Interviewer: How does an antibody grip a patch where acidic and polar side chains, which favor water, lie among prolines, valines and a tyrosine? That is the problem on this halobacterial output domain-containing protein from Halorubraceae.

The target is: MSVTATGHAESPSQAVVEAVAEREGVDPTDLTVPLYDAVDPEALDAVVQEALKYDDPSFRIEFRYYGYTISVSADGSVEVSETA

The starting antibody Fv is: VH: EVQLQESGPSLVKPSQTLSLTCSVTGDSVTSDYWSWIRKFPGNKLEYMGYINYEGSTYYHPSLKSRISITRDTSKNQYYLQLNSVTTEDTATYYCASYSEIVWGAGTTVTVSS VL: DIVLTQSPATLSVTPGDSVSLSCRASQSIDFYLHWYQQKSHESPRLLIKYASILVSGIPSRFSGSGSGTDFTLSINSVETEDFGMYFCQQQFSKNETFGGGTKLEIK

Predicted complex (target, then binder):
């Protein structure tokens, strides 16, 4: 089942963690796999912030985290989907 | 409840290898990220690295050439090996869990001739 | 590396005073900030996890606030048992880092 979550987080990395936690039905602080093992959160935040400056609607970063496929768009929105 | 206990020598000579054991109870060593942290004289703390669920490791860049973190799942233990120690490696060494944010009691290691 | 700067380095107070300790990160670490107390010859004691969650068994006079780069540990009505060192730790990046500490001492 694919679930799309729009985060209210201040950063892309925080939005990813919140979206995955929502999908898992737990608090973000209860996740047992740190985001930094799947993606560099400093780099993720920096690249998305840079993409926002240029307003590139085709920009996406995709990676695997917590057993999901995560897609982050230039506006910082996060899509969480089951891996096919 | 997760508990961690460090064990190993309290005195190591310069140029030797420091070897420490962390014994884990209340959880499996394959169920978390397990870290080594050390505290120097003067109370400065340094994160050394971790070993995760799958046995993959991360090491602090300043230690990468000298450090090894391994585990033995049958004993529910994980280990620190630090090669070519100097007096600057004198510290209290702690093991710690990521998800529970729990530390061991610590073991003090002095590196001295 | 993400630098955590704690201030003040030393805080001298009388029991009963209320105090605030600062931890400032060189870049955003979201809520991945933990606070510890460490007394002489003891291991660190976790007080607050994830910036604001009080750890079970820790007295309610301790509280944490902040997110992003500016974090505060507050102690309402300091007791004599509270004197010691206080550290912050970030777990945002793989290369976790610690603050330099604040020494809370009796005036």
């Amino acid at each position: 089942m694919s679930v799309t979550a729009t985060g209210h987080a201040e950063s892309p990395s925080q939005a990813v963690v919140e979206a995955v936690a929502e999908r898992e039905g737990v608090d973000p602080t209860d996740l047992t796999v740190p985001l930094y093992d799947a993606v560099d959160p400093e780099a993720l935040d920096a690249v998305v912030q840079e993409a926002l400056k240029y307003d590139d609607p085709s920009f996406r970063i995709e990676f695997r985290y917590y057993g999901y496929t995560i897609s982050v768009s230039a506006d910082g929105s996060v899509e969480v989907s089951e891996t096919a | 409840e997760v508990q961690l206990q460090e064990s190993g020598p309290s005195l190591v000579k310069p140029s030797q290898t420091l070897s420490l054991t962390c014994s884990v109870t209340g959880d499996s060593v394959t169920s978390d990220y397990w870290s080594w942290i050390r505290k120097f004289p003067g109370n400065k703390l340094e994160y050394m690295g971790y070993i995760n669920y799958e046995g993959s490791t991360y090491y602090h860049p300043s230690l990468k050439s000298r450090i090894s973190i391994t585990r033995d799942t049958s004993k529910n233990q994980y280990y620190l090996q630090l090669n070519s120690v100097t007096t600057e490696d004198t510290a209290t060494y702690y093991c710690a869990s990521y998800s529970e944010i729990v530390w061991g009691a610590g073991t003090t290691v002095t590196v001295s001739s | 590396d993400i630098v955590l700067t704690q201030s003040p380095a030393t805080l001298s107070v009388t029991p009963g005073d209320s105090v605030s300790l600062s931890c400032r990160a060189s870049q955003s670490i979201d809520f991945y900030l933990h606070w510890y107390q460490q007394k002489s010859h003891e291991s660190p004691r976790l007080l607050i996890k994830y910036a604001s969650i009080l750890v079970s068994g820790i007295p309610s006079r301790f509280s944490g606030s902040g997110s992003g780069t500016d974090f505060t540990l507050s102690i309402n009505s300091v007791e004599t048992e509270d004197f010691g060192m206080y550290f912050c730790q970030q777990q945002f990046s793989k290369n976790e880092t610690f603050g330099g500490g604040t020494k809370l001492e009796i005036k």

Designer: It has to cover the greasy parts while offering polar groups partners to replace their water. Every structure and binding effect here is a computational prediction, not a measurement. HC and LC mark the antibody's heavy and light chains, each numbered sequentially. Each trial is compared with the parent, the best design so far.

Interviewer: Does LC K94R, in CDR-L3, improve binding over the parent?

Designer: Yes, predicted binding improves, and the swap carries forward. Lysine packs against target Y36; arginine does too, and adds a hydrogen bond to its backbone. The broad guanidinium group probably reaches an acceptor that lysine misses.

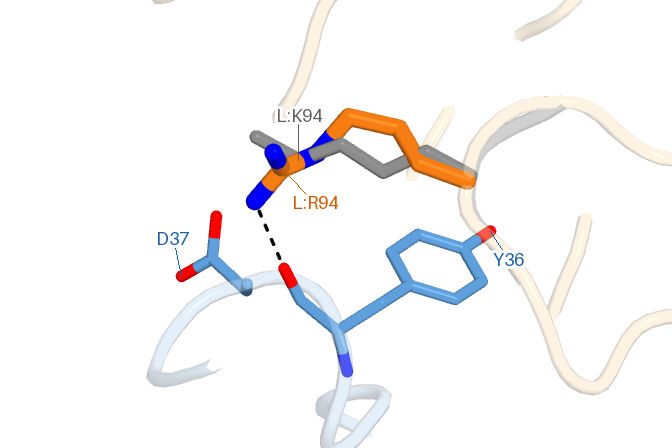
LC K94R beside target Y36 and D37, with the old side chain gray, the new one orange and target residues blue. Only one of the repeated predictions is pictured each time, with dashes for its possible hydrogen bonds; only those that persist from model to model count as bonds in the text.

Interviewer: Give me a call on HC S99F, in CDR-H3.

Designer: Cut; predicted binding worsens sharply. Serine only grazes target T32, and with phenylalanine the complex has no reliable arrangement. There may be no room for a ring.

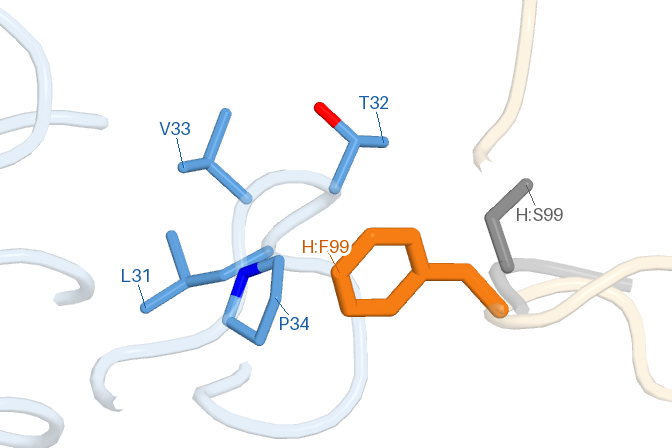
HC S99F overlaid on the parent's pose, near target L31 through P34.

Interviewer: What do HC D32Y and LC Q27E together do to affinity?

Designer: They greatly reduce predicted affinity, and the docking becomes uncertain. HC D32 only brushes target T32, while LC Q27 packs against and hydrogen-bonds to target E42. Glutamate there would set acid against acid, though the bulky tyrosine could also be responsible.

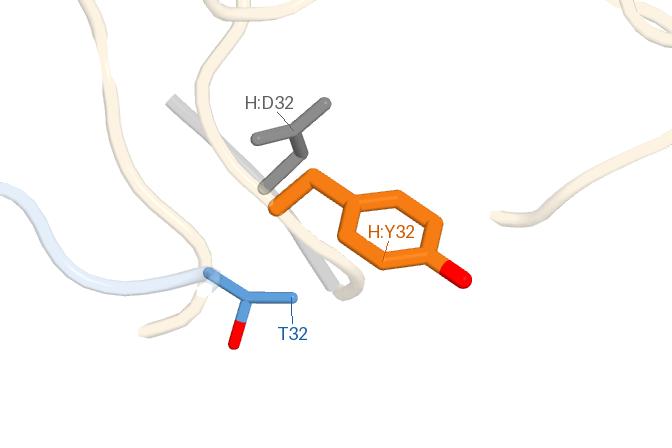
HC D32Y overlaid on the parent's pose, near target T32.

Interviewer: Is the LC F92N variant a stronger binder?

Designer: No, it's predicted to be much weaker. The CDR-L3 phenylalanine lies against target S13, P41 and E42, whereas asparagine just skims target Y36 and P41. LC D30 also loses its bond to the target's Q14 backbone. A small amide seems a poor substitute for a ring covering proline.

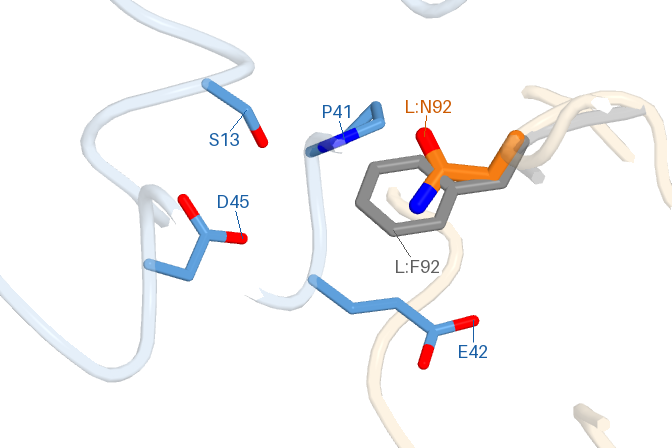
LC F92N with target S13, P41, E42 and D45.

Interviewer: Were the binder to carry LC Y50N, in CDR-L2, how would it fare?

Designer: Worse than the parent, by prediction. Both residues pack against target T29, and HC Y98 even gains contact with target T32. The contacts don't explain the decline, though asparagine offers less surface.

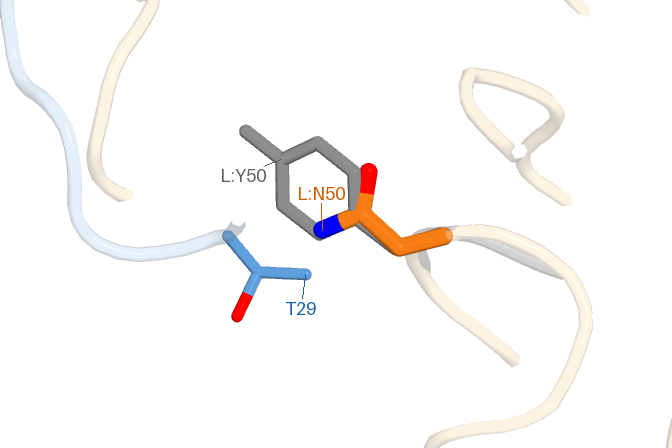
LC Y50N beside target T29.

Interviewer: Would you keep or drop HC Y53L with LC R94K?

Designer: Drop the pair; predicted binding suffers badly. In CDR-H2, tyrosine rests on target V33, while leucine finds no lasting contact. Lysine gives up the bond to the target's Y36 backbone, and LC Q27 loses its bond to target E42. Undoing the first trial's gain plausibly contributes, but leucine's share is unknown.

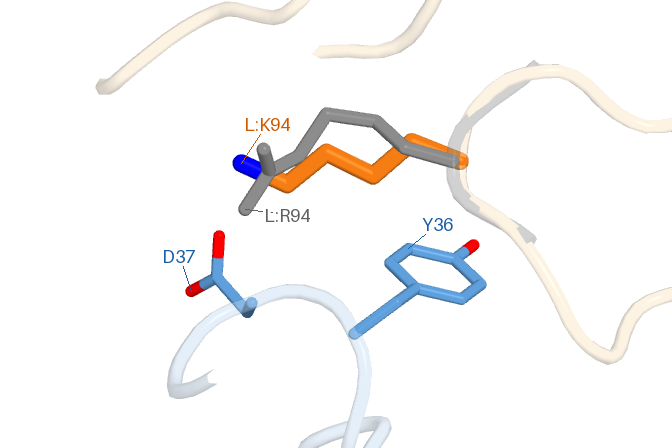
LC R94K beside target Y36 and D37.

Interviewer: Does LC F31T, in CDR-L1, improve on the parent?

Designer: No, predicted binding declines. Phenylalanine spans target Q14, P28 and T29; threonine holds none of them steadily, probably because it is too short. LC D30's bond to the target's Q14 backbone also goes.

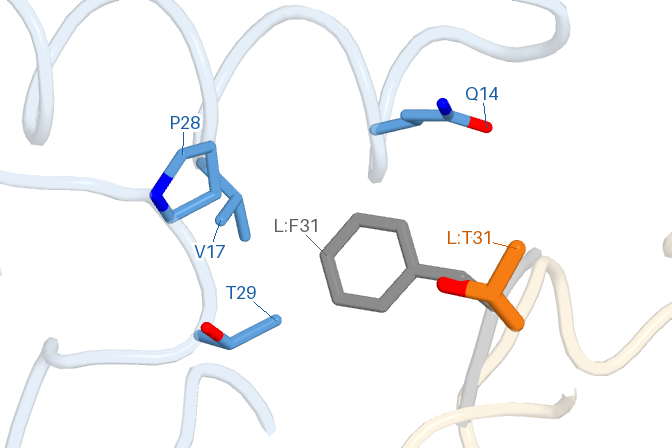
LC F31T with target Q14, V17, P28 and T29.

Interviewer: Your call on HC S99Y plus LC F92V?

Designer: Cut; predicted binding is far worse, with no dependable pose. One swap puts a ring where serine grazes target T32, and the other removes the ring from target S13, P41 and E42. Each resembles an earlier costly swap, so either could be responsible.

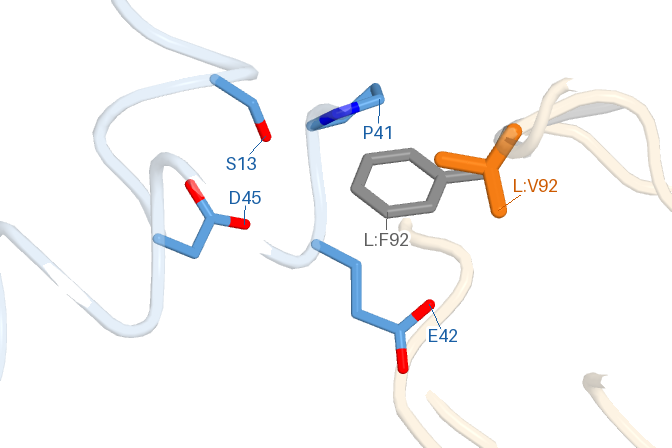
LC F92V with target S13, P41, E42 and D45.

Interviewer: What does LC Q91L, in CDR-L3, do to affinity?

Designer: It raises predicted affinity, giving a new parent. Both side chains merely brush target Y36, so the effect looks indirect. New packing appears between HC Y50 and target D37, HC Y98 and target T32, and LC E96 and target Y36. LC D30 loses its bonds to target S13 and Q14, but also moves clear of the like charge on target D45. Leucine may subtly reseat the loops.

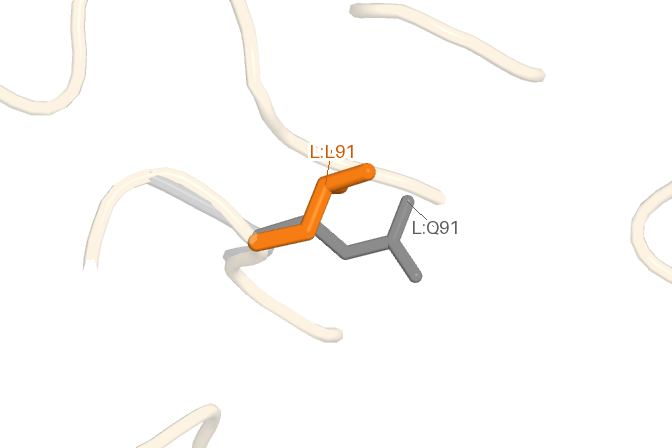
LC Q91L, with no target residue close enough to be drawn.

Interviewer: Is the HC Y98V variant stronger?

Designer: No, it's predicted to be far weaker. This CDR-H3 tyrosine covers target T32 and P34, and with valine no convincing complex emerges. Aromatic faces pack well on proline, and valine probably cannot fill that space.

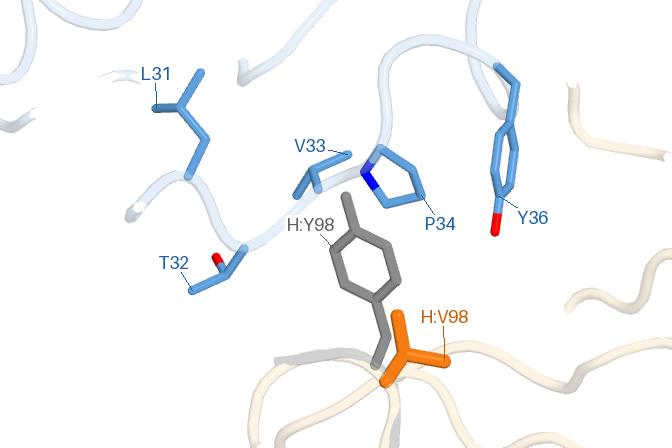
HC Y98V overlaid on the parent's pose, near target T32, P34 and Y36.

Interviewer: How would a binder with HC Y53L and LC D30N fare?

Designer: Better, by prediction, so both swaps enter the parent. HC Y53 by now scarcely reaches target V33, and leucine makes no stable contact. LC N30 still packs on target Q14 but lacks aspartate's bond to target S11, and LC F92 leaves target S13. Those losses don't explain a gain. Shedding negative charge near an acidic target may help, but neither swap can be credited alone.

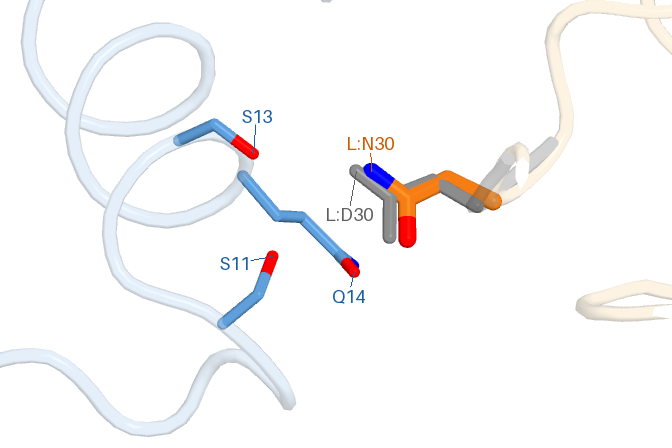
LC D30N with target S11, S13 and Q14.

Interviewer: Keep or drop HC Y33N, in CDR-H1?

Designer: Either way; predicted binding hardly shifts, so the parent stays. Tyrosine packs on target V33, P34 and D37 and hydrogen-bonds to that aspartate, while asparagine only skims the area. The parent's salt bridge between LC R94 and target D37 also goes. Neighbors may compensate: HC N52 packs on target D37, HC L53 reaches target V33, and HC S99 bonds to the target's T32 backbone.

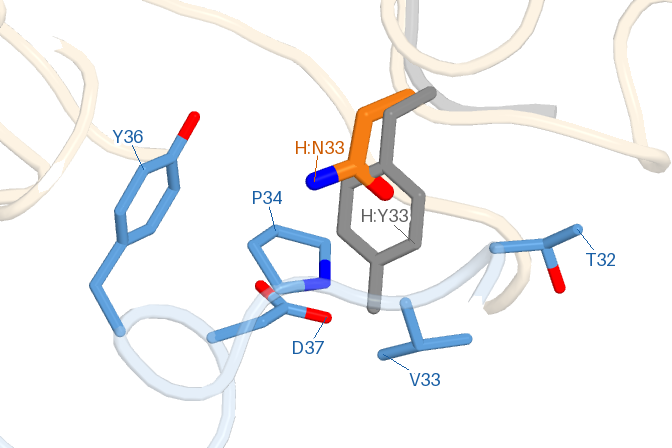
HC Y33N with target V33, P34, Y36 and D37.

Interviewer: Does LC Y32F with LC E96A improve binding?

Designer: No, predicted binding falls steeply, and the binder's placement is unresolved. LC Y32 has only glancing contact with target V17, whereas LC E96 packs against and hydrogen-bonds to target Y36. Alanine cannot make that bond, which makes it the likelier cause, although the pairing leaves this unproven.

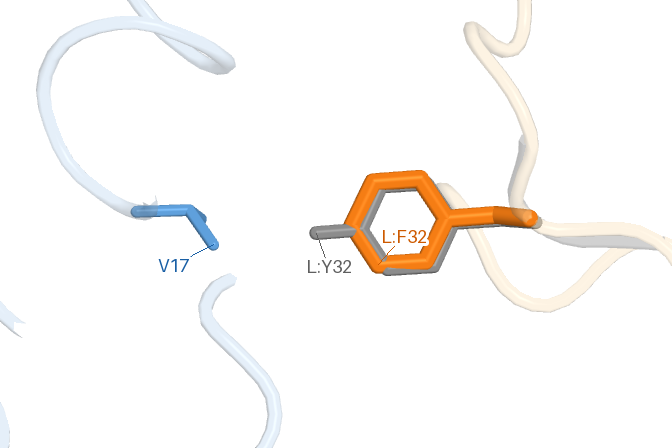
LC Y32F overlaid on the parent's pose, near target V17.

Interviewer: What's the call on HC Y33W?

Designer: Cut; predicted binding worsens greatly. Tryptophan packs on target P34, Y36 and D37, but the pose shifts. Target D37 loses its hydrogen bonds from HC positions 33 and 50, and its salt bridge with LC R94. Since the smaller asparagine is tolerated, excess bulk is the probable trouble.

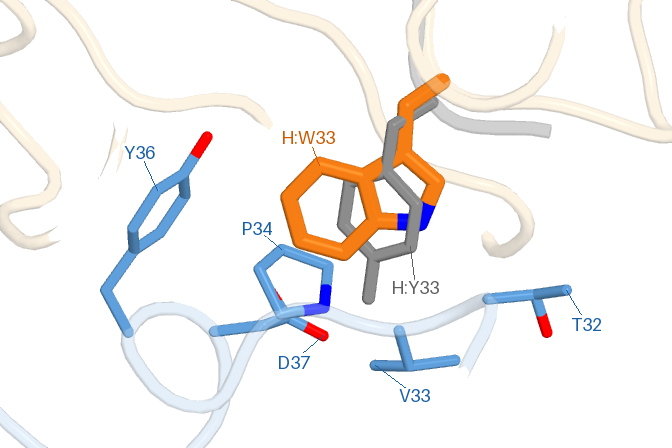
HC Y33W with target V33, P34, Y36 and D37.

Interviewer: What do HC Y50R and LC F92Y do to affinity?

Designer: They reduce it sharply in the prediction. In CDR-H2, arginine still packs on target Y36, but trades tyrosine's hydrogen bond and packing on target D37 for a salt bridge, while LC R94 loses its own. LC Y92 retains target P41 and E42 and adds a bond to target D45. The arginines may compete, or the new polar groups may be costly to bury; the swaps can't be separated.

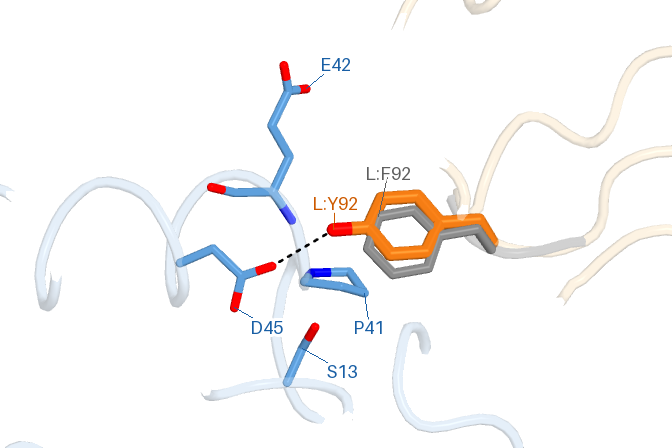
LC F92Y with target S13, P41, E42 and D45.

Interviewer: Is the variant with LC N30D and LC E96D stronger?

Designer: No, it's predicted to be much weaker. LC position 30 packs on target Q14 either way, but regains a negative charge. The shorter LC D96 loses glutamate's bond and most of its contact with target Y36, and LC R94's bridge to target D37 disappears. Lost reach, added charge or both may matter.

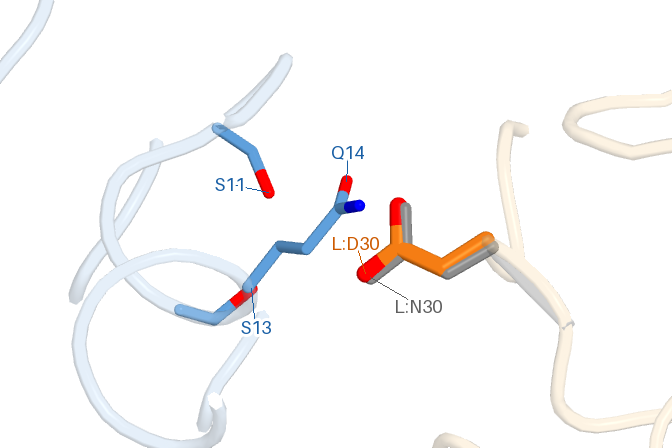
LC N30D with target S11, S13 and Q14.

Interviewer: How would the binder fare with HC Y33L and LC I53L?

Designer: About on par, by prediction, so the parent stands. HC L33 packs on target P34 and D37 but loses target V33 and the hydrogen bond. In CDR-L2, leucine meets target T29 as isoleucine does. HC N52 gains packing on target D37, while HC E54 brings a like charge near it and LC R94's bridge goes. Apparently neither that bridge nor the HC Y33 hydroxyl is essential.

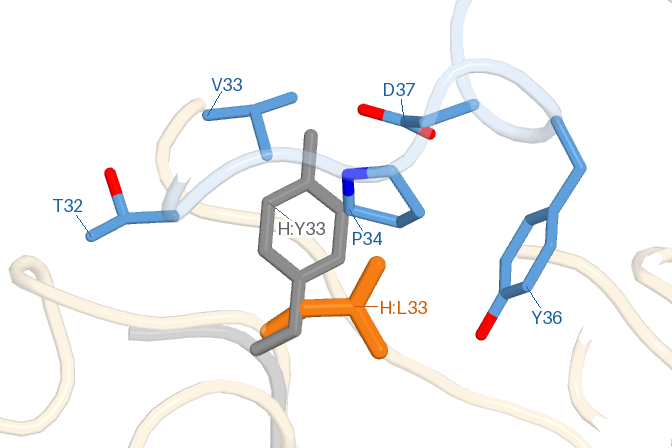
HC Y33L with target V33, P34, Y36 and D37.

Interviewer: Which design is best overall?

Designer: The one carrying LC K94R, LC Q91L, LC D30N and HC Y53L. It is predicted to bind far better than the start, with a confidently modelled interface.

Its sequence is: VH: EVQLQESGPSLVKPSQTLSLTCSVTGDSVTSDYWSWIRKFPGNKLEYMGYINLEGSTYYHPSLKSRISITRDTSKNQYYLQLNSVTTEDTATYYCASYSEIVWGAGTTVTVSS VL: DIVLTQSPATLSVTPGDSVSLSCRASQSINFYLHWYQQKSHESPRLLIKYASILVSGIPSRFSGSGSGTDFTLSINSVETEDFGMYFCQQLFSRNETFGGGTKLEIK

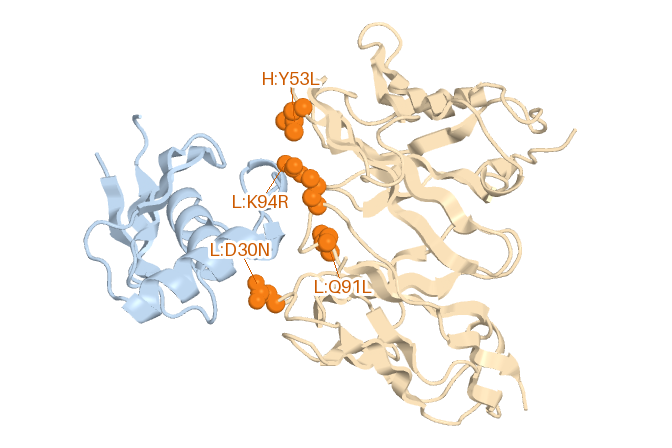
The final complex, with the target pale blue, the binder pale orange and side chains that differ from the start as orange spheres.

Interviewer: What does this target want from a binder?

Designer: The predictions favor aromatic cover for its prolines and threonines: HC Y98 over target T32 and P34, LC F92 over target P41 and E42, and LC F31 and Y50 at target T29. Around target Y36 and D37, they favor polar partners with reach, clearly arginine at LC 94 and, judging from paired swaps, glutamate at LC 96 and tyrosine at HC 50. Leucine is preferred to glutamine at LC 91, and neutral amides at LC 27 and 30 tentatively suit this acidic surface.

They disfavor shrinking those aromatics, putting a ring at HC 99, or enlarging HC 33 to tryptophan, though smaller residues are tolerated there. A new salt bridge or hydrogen bond does not ensure a predicted gain, so judge each by what it displaces.